# Side-chain changes in a minibinder against a CarD-like domain

An exposed β-strand poses a mixed chemical problem: its backbone offers hydrogen bonds to a partner strand, while the side chains around it call for both nonpolar packing and charge pairing. The site studied here, on a CarD-like/TRCF RNAP-interacting domain-containing protein from Bacillaceae, combined such a strand with aromatic, aliphatic and basic residues. All structures and all changes in binding came from computation, and none was measured.

Target sequence: MLKGGDSVFYPFHGTGTIESTEFIREREYFKIFFPYRKLHVFVPSQSENQNGLRPIISLEQLEQVKLDFYDNGVPLPSSVSERSKVLDVKMKSGTTIEISQIIRDLMHFHTTDGRLSQSDKKIYKNAEEFLIGEIQEIKNISYDQASSDVKALVEERFKIDAPTFR

Starting 87-residue minibinder: PLSLYERVAEQGSVVLDFDLDHNGKRYRVRMEFVPSEDATEDEPLMDATIRAAEIDEDGNPLGEENVIVLIVRSAEEALDALKVVLS

The two are predicted to dock like this:
């Protein structure tokens, strides 16, 4: 059961902290703060599994995500629009493993099949930031340390310098 | 006249800009409403993004913006959530 003080992940927003439970017009919400954007999100507390709000994963679960990073997966489509659809499904799920698969699958595409489109680079950047933010909370480490961990994972898996997209 | 929800459904988005006096401070507020994926015929939901910054008498911002995101049925719900944050 989620409560005040819990670290959570919310799809498309990343990792935040539940500050309180609020009643607004007789509906109960979690008030969640995302410090880097100075963003508050109110998520209905009683919505069954439809908002994607979840606790951050455990360190043991993160190790399983890292093992999955070495799986070859299924090659991404060569069409930019079809590739974006596949990746958007993963982004919408909000699970750590599927977010890491976005990074994995785009890097595989980059190294084998073609250059990343502008859409691909934006998706990669967003997935990378979400993974960095969650690892930061899982390990209680700085952003710079978590960013280095993610880039090292990519560099070790693919034997190239991890890209930085703006 | 069309409701906010009907305007959002027809136009894809609606933006409201206004100033708010709350607890002795003045804020410049922008609310953007778009269709919610969770909306049904029986529950007309919108995704709201609210940006609010305290302003001085000349309209100059006094600090950083507060940003709030939520799913709402009305602008009144969005305003109530803003007031919780500004408290």
């Amino acid at each position: 059961m989620l409560k005040g003080g819990d670290s959570v992940f919310y799809p498309f927003h990343g990792t935040g902290t539940i500050e309180s439970t609020e009643f607004i017009r007789e509906r109960e919400y979690f008030k969640i703060f995302f410090p880097y954007r100075k963003l508050h999100v109110f998520v209905p507390s009683q919505s069954e599994n439809q908002n994607g709000l979840r606790p951050i994963i455990s360190l043991e679960q993160l190790e399983q995500v890292k093992l999955d990073f070495y799986d070859n997966g299924v090659p991404l489509p060569s069409s930019v629009s079809e590739r974006s659809k596949v990746l958007d499904v993963k982004m919408k799920s909000g699970t750590t493993i599927e977010i890491s698969q976005i990074i994995r699958d785009l890097m595989h595409f980059h190294t084998t099949d073609g250059r990343l489109s502008q859409s691909d680079k934006k998706i990669y950047k967003n997935a990378e930031e979400f993974l960095i933010g969650e690892i930061q909370e899982i390990k209680n480490i700085s952003y710079d340390q978590a960013s280095s961990d993610v880039k090292a994972l990519v560099e070790e898996r693919f034997k190239i310098d991890a890209p930085t997209f703006r | 006249p069309l409701s906010l929800y009907e305007r959002v459904a027809e136009q894809g988005s609606v933006v409201l800009d206004f100033d708010l006096d709350h607890n002795g401070k003045r804020y410049r507020v922008r609310m953007e409403f778009v269709p919610s994926e969770d909306a049904t015929e029986d529950e007309p939901l919108m995704d709201a993004t609210i940006r609010a910054a305290e302003i001085d008498e000349d309209g100059n911002p006094l600090g950083e913006e507060n940003v709030i995101v939520l799913i709402v049925r009305s602008a009144e719900e969005a305003l109530d959530a803003l007031k919780v944050v500004l408290s």

In the starting model, binder strand 4 paired with the target strand running from Lys38 to Phe42. Binder helix 2 lay against target Phe42, Glu22 and Arg25. Each mutant was compared with the parent, meaning the best design up to that point.

## The paired strand and outlying positions

Val67Ser, in strand 4, was computed to be neutral. Valine had packed against target Leu39 and made backbone hydrogen bonds to Lys38 and His40, whereas serine kept only the bond to His40. Binder Glu43 also lost its salt bridge to target Arg27. These contacts appeared dispensable, and the parent was retained.

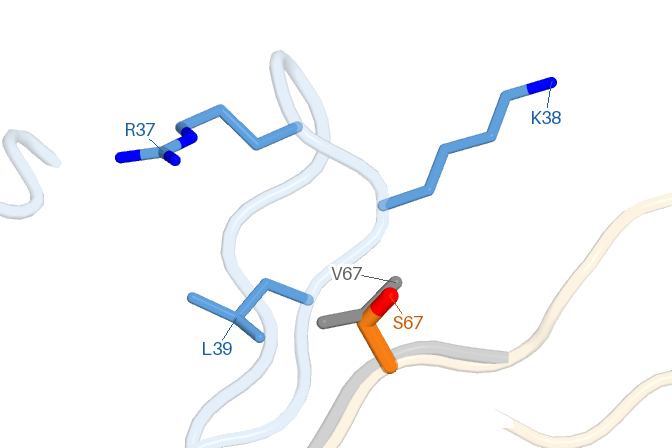
Val67Ser near target Arg37, Lys38 and Leu39, with the old side chain in gray, the new one in orange and target residues in blue. The close-ups each come from a single predicted structure, whose polar contacts are dashed; only those that persist from model to model count as bonds in the text.

Glu65Gln, in the loop before strand 4, was computed to be strongly unfavorable. The glutamate had only grazed target Lys38, and the mutant could not be placed reliably on the target. Losing a negative charge near that lysine may have mattered, but so marginal a contact did not explain the size of the effect.

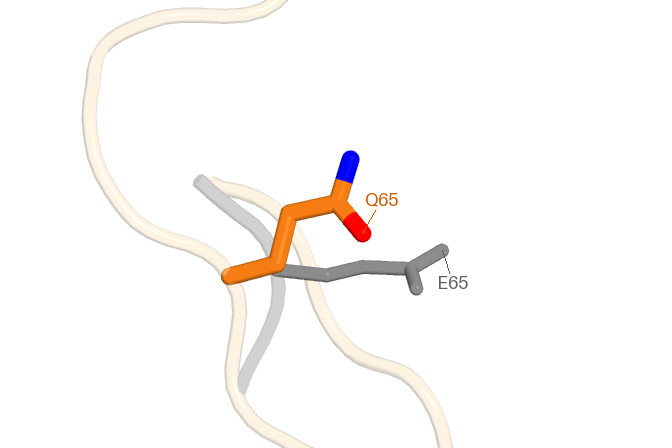
Glu65Gln laid onto the parent's pose, with no target residue close enough to be drawn.

For Asp19Asn, in strand 1, the computed effect was unfavorable. The aspartate had no persistent contact with the target, yet its neutral counterpart left the binding mode uncertain. The contacts offered no explanation.

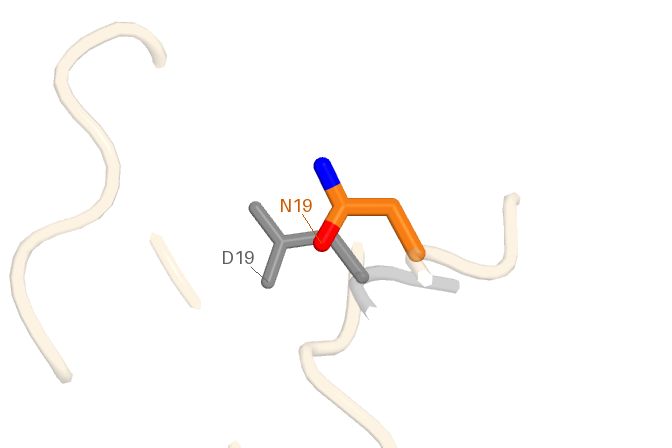
Asp19Asn, with no target residue near enough to be shown.

Val69Asp was computed to be unfavorable. The valine's backbone had been hydrogen-bonded to target His40 and Phe42, and the mutant gave no dependable model of the complex. Aspartate is a poor strand former, and its charge was probably ill suited to a place beside target Leu39 and Val41.

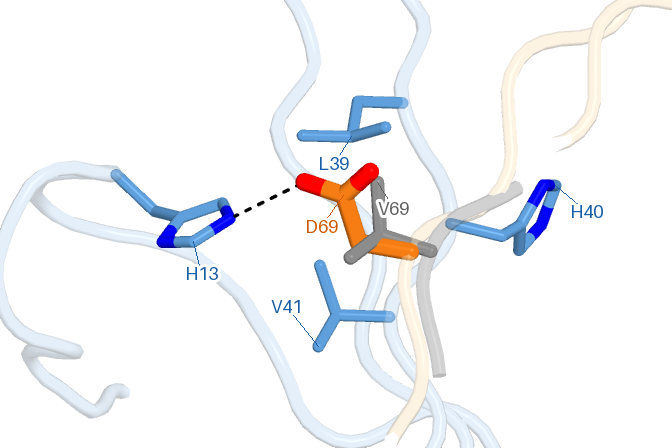
Val69Asp beside target His13, Leu39, His40 and Val41.

## The surface around target Phe42

Ile68Val, in strand 4, was computed to be favorable, and this mutant became the parent. Both residues packed against target Phe42, so no new contact accounted for the gain. Valine, which keeps the β-branch but is a carbon shorter, may simply have fitted the space better.

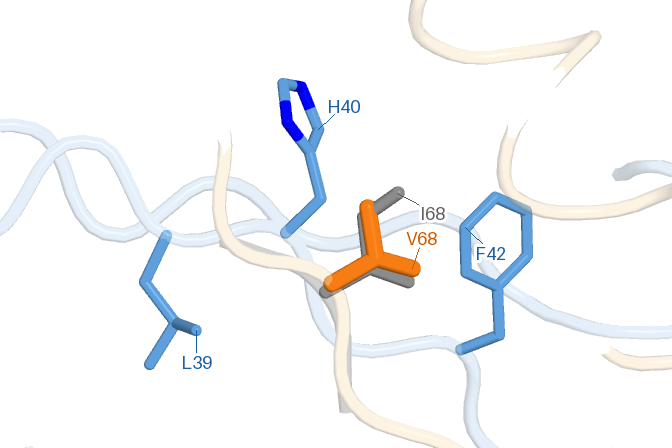
Ile68Val next to target Leu39, His40 and Phe42.

Shortening the same side chain with Val68Ala was computed to be highly unfavorable. Valine had rested on target Phe42, while alanine left the complex poorly defined. The position seemed to have an optimal size, with alanine supplying too little nonpolar surface and less support for the strand.

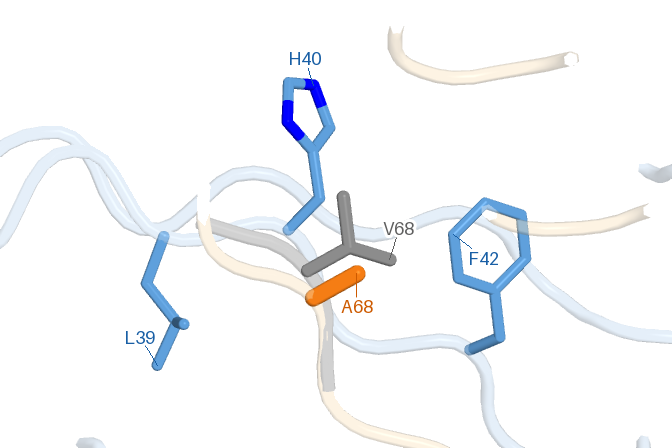
Val68Ala with target Leu39, His40 and Phe42.

Ala81Tyr, in helix 2, was computed to be strongly unfavorable. The alanine methyl group had sat against target Phe42, and no reliable arrangement emerged with tyrosine. There was probably no room for a ring between the helix and the target.

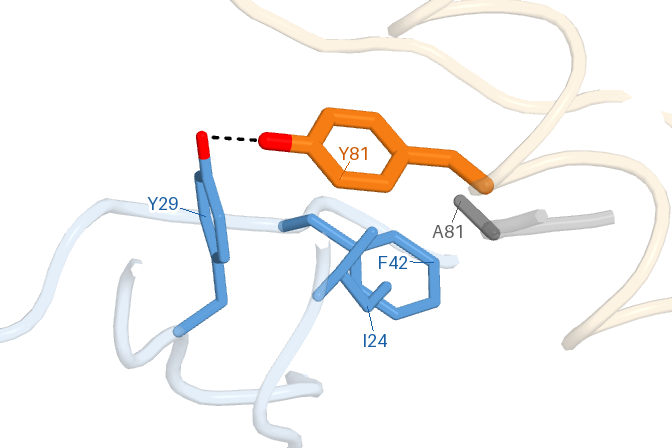
Ala81Tyr facing target Ile24, Tyr29 and Phe42.

The strand 4 change Leu70Ile was computed to be favorable and was carried forward. Leucine had packed only on target Phe42, whereas isoleucine also reached Tyr29, although binder Val69 lost its contact with target Leu39. The wider aromatic contact and a β-branched residue's preference for strands were both possible contributors.

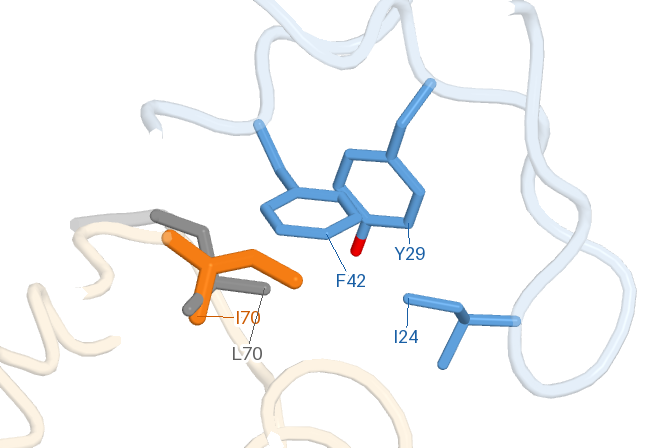
Leu70Ile among target Ile24, Tyr29 and Phe42.

Asn66Glu, Val67Ser and Val84Ile, made together, were computed to be favorable, and all three entered the parent. Position 66 made no lasting target contact as either residue. Ser67 kept the backbone bond to target His40 but gave up the packing on Leu39. In helix 2, Ile84 retained valine's contacts with target Glu22 and Phe42 and added Ile24, which binder Asp80 now also touched. Fuller coverage of Ile24 was a plausible cause, but the gain could not be assigned to any one change.

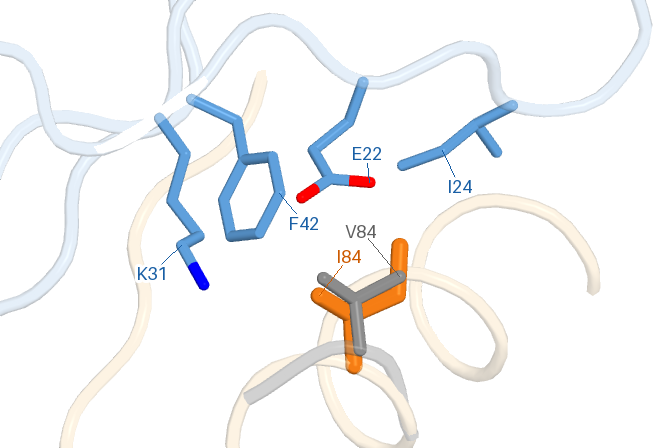
Val84Ile with target Glu22, Ile24, Lys31 and Phe42.

## Strand 4, helix 2 and the loop between them

The loop change Ser74Asp was computed to be neutral and was not kept. Serine had made no stable target contact, while aspartate formed a salt bridge with target Arg25, as did binder Glu76. Binder Glu64 also gained packing on target Lys38. However, binder Asp80 lost its own bridge to Arg25 and its contact with Ile24, and binder Arg73 came close to the like-charged Arg25. The arginine seemed to have exchanged partners without net benefit.

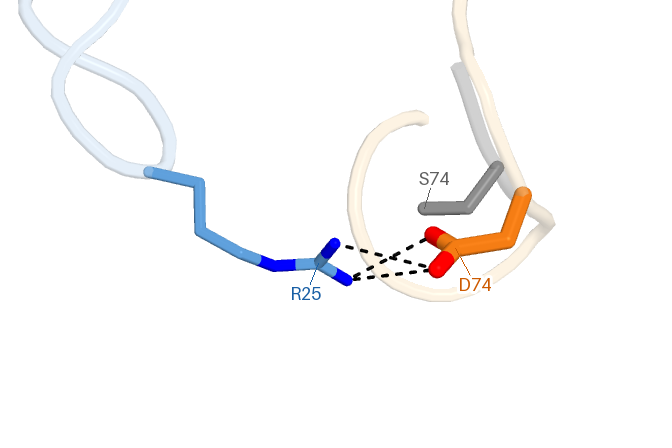
Ser74Asp near target Arg25.

The reversion Ile70Leu was computed to make little difference, so isoleucine stayed. Leucine kept the packing on target Phe42 but lost Tyr29. This tempered the earlier result at this position, since the Tyr29 contact brought no clear advantage in the new parent.

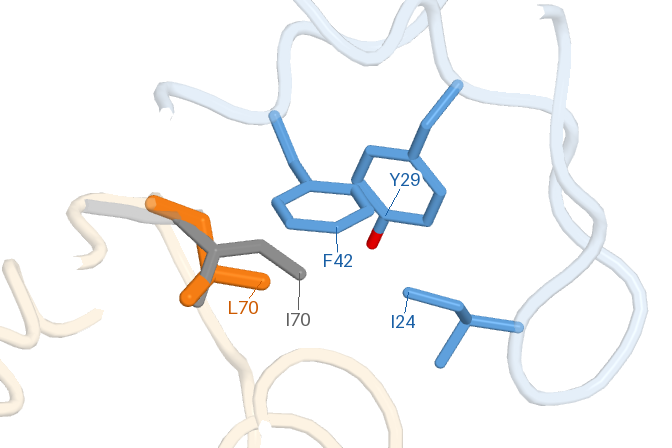
Ile70Leu among target Ile24, Tyr29 and Phe42.

For Ala81Trp, the computed effect was strongly unfavorable. Where alanine had fitted against target Phe42, tryptophan gave no trustworthy docking geometry. As with tyrosine, crowding was the likely cause.

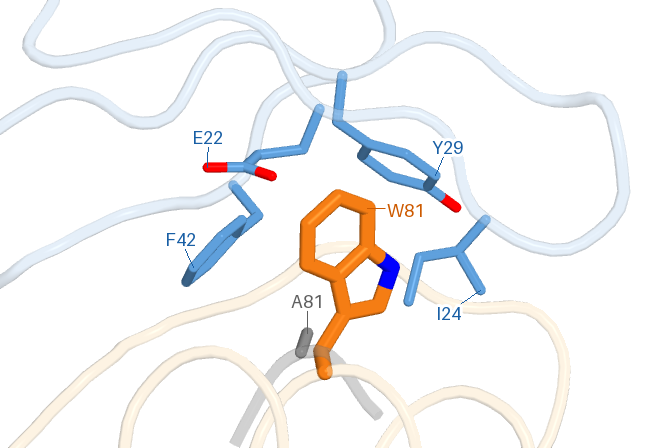
Ala81Trp facing target Glu22, Ile24, Tyr29 and Phe42.

The combination of Val68Ile, Ile70Arg and Ile71Gly was computed to be highly unfavorable. In the parent, Val68 and Ile70 had covered target Phe42, Ile70 had touched Tyr29, and the Ile71 backbone had been hydrogen-bonded to Tyr29. The mutant's placement was unresolved. Arginine brought charge to a nonpolar patch, glycine may have loosened the strand, and isoleucine undid an earlier gain, but their effects could not be separated.

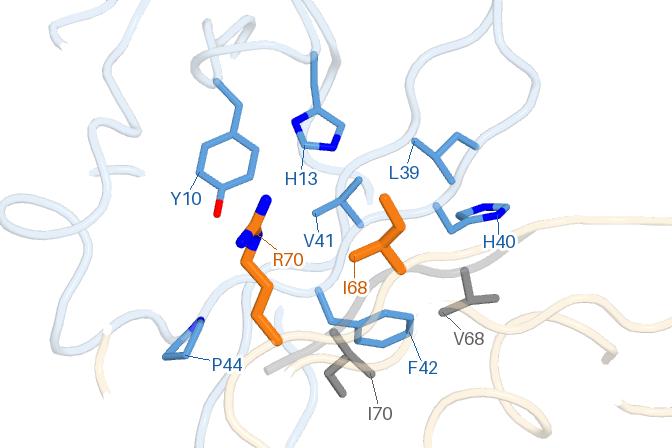
Ile70Arg and Val68Ile laid onto the parent's pose, near target residues including Leu39, His40, Val41 and Phe42.

Val72Ile, at the end of strand 4, was computed to be unfavorable. Both side chains only brushed target Tyr29, so the added carbon provided no real packing. The interface contacts did not account for the loss.

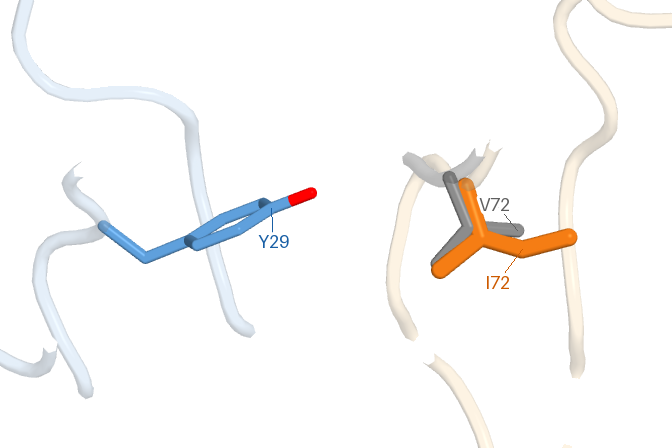
Val72Ile near target Tyr29.

Ala81Gln was computed to be strongly unfavorable. Alanine's snug contact with target Phe42 gave way to an ill-defined complex. Because a flexible polar side chain fared as poorly as the aromatic ones, size appeared to be the common problem.

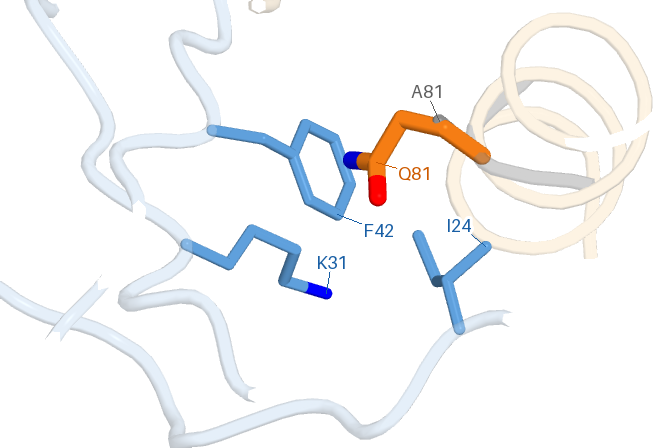
Ala81Gln laid onto the parent's pose, with target Ile24, Lys31 and Phe42.

With Ile70Val, the computed outcome was essentially unchanged, and the parent stood. Valine preserved the packing on target Tyr29 and Phe42, while binder Glu37 gained a salt bridge to target Lys92. The position appeared to accept several branched aliphatic residues.

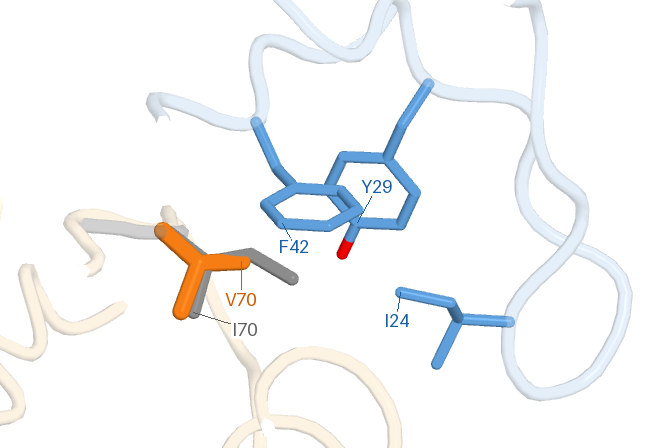
Ile70Val beside target Ile24, Tyr29 and Phe42.

Asp80Gln, in helix 2, was computed to be neutral and was not adopted. Aspartate had packed on target Ile24 and formed a salt bridge with Arg25, whereas glutamine packed against both. The charge pair was apparently replaceable, perhaps because surface salt bridges compete with water.

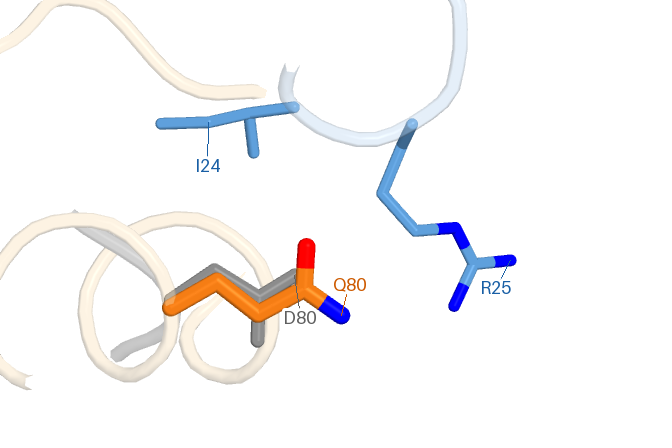
Asp80Gln next to target Ile24 and Arg25.

## The assembled interface

The best design carried Asn66Glu, Val67Ser, Ile68Val, Leu70Ile and Val84Ile. It was computed to be far more favorable than the starting design, and its interface was modelled with confidence.

Final sequence: PLSLYERVAEQGSVVLDFDLDHNGKRYRVRMEFVPSEDATEDEPLMDATIRAAEIDEDGNPLGEEESVVIIVRSAEEALDALKIVLS

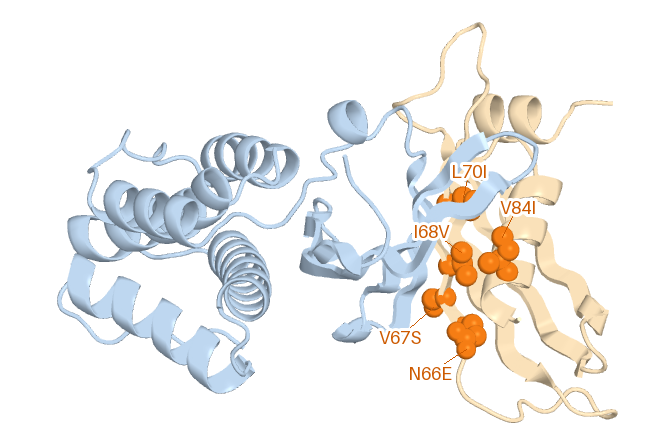
The final complex, with the target in pale blue, the binder in pale orange and side chains that differ from the start as orange spheres.

The predictions favored a binder strand paired with the target backbone, through binder positions 67 and 69 to target His40 and Phe42, with a further hydrogen bond from position 71 to Tyr29. Position 67 tolerated serine. Position 69, which lay against target Leu39 and Val41, was better served by valine than by aspartate.

Target Phe42 was the center of the packing, surrounded by binder positions 68, 70, 81, 84 and 85. The models preferred valine at 68, a branched aliphatic residue at 70 and the small alanine at 81. Ile84, which also reached target Ile24, and Val85 completed the cluster, although neither was tested alone.

At the rim, binder Glu64 and Asp80 paired with target Lys38 and Arg25, but adding or removing a charge near Arg25 brought no predicted gain. The predictions argued against enlarging position 81, trimming position 68 to alanine or placing aspartate at 69. They also favored keeping binder Asp19, Glu65 and Val72, despite their minimal or absent contact with the target.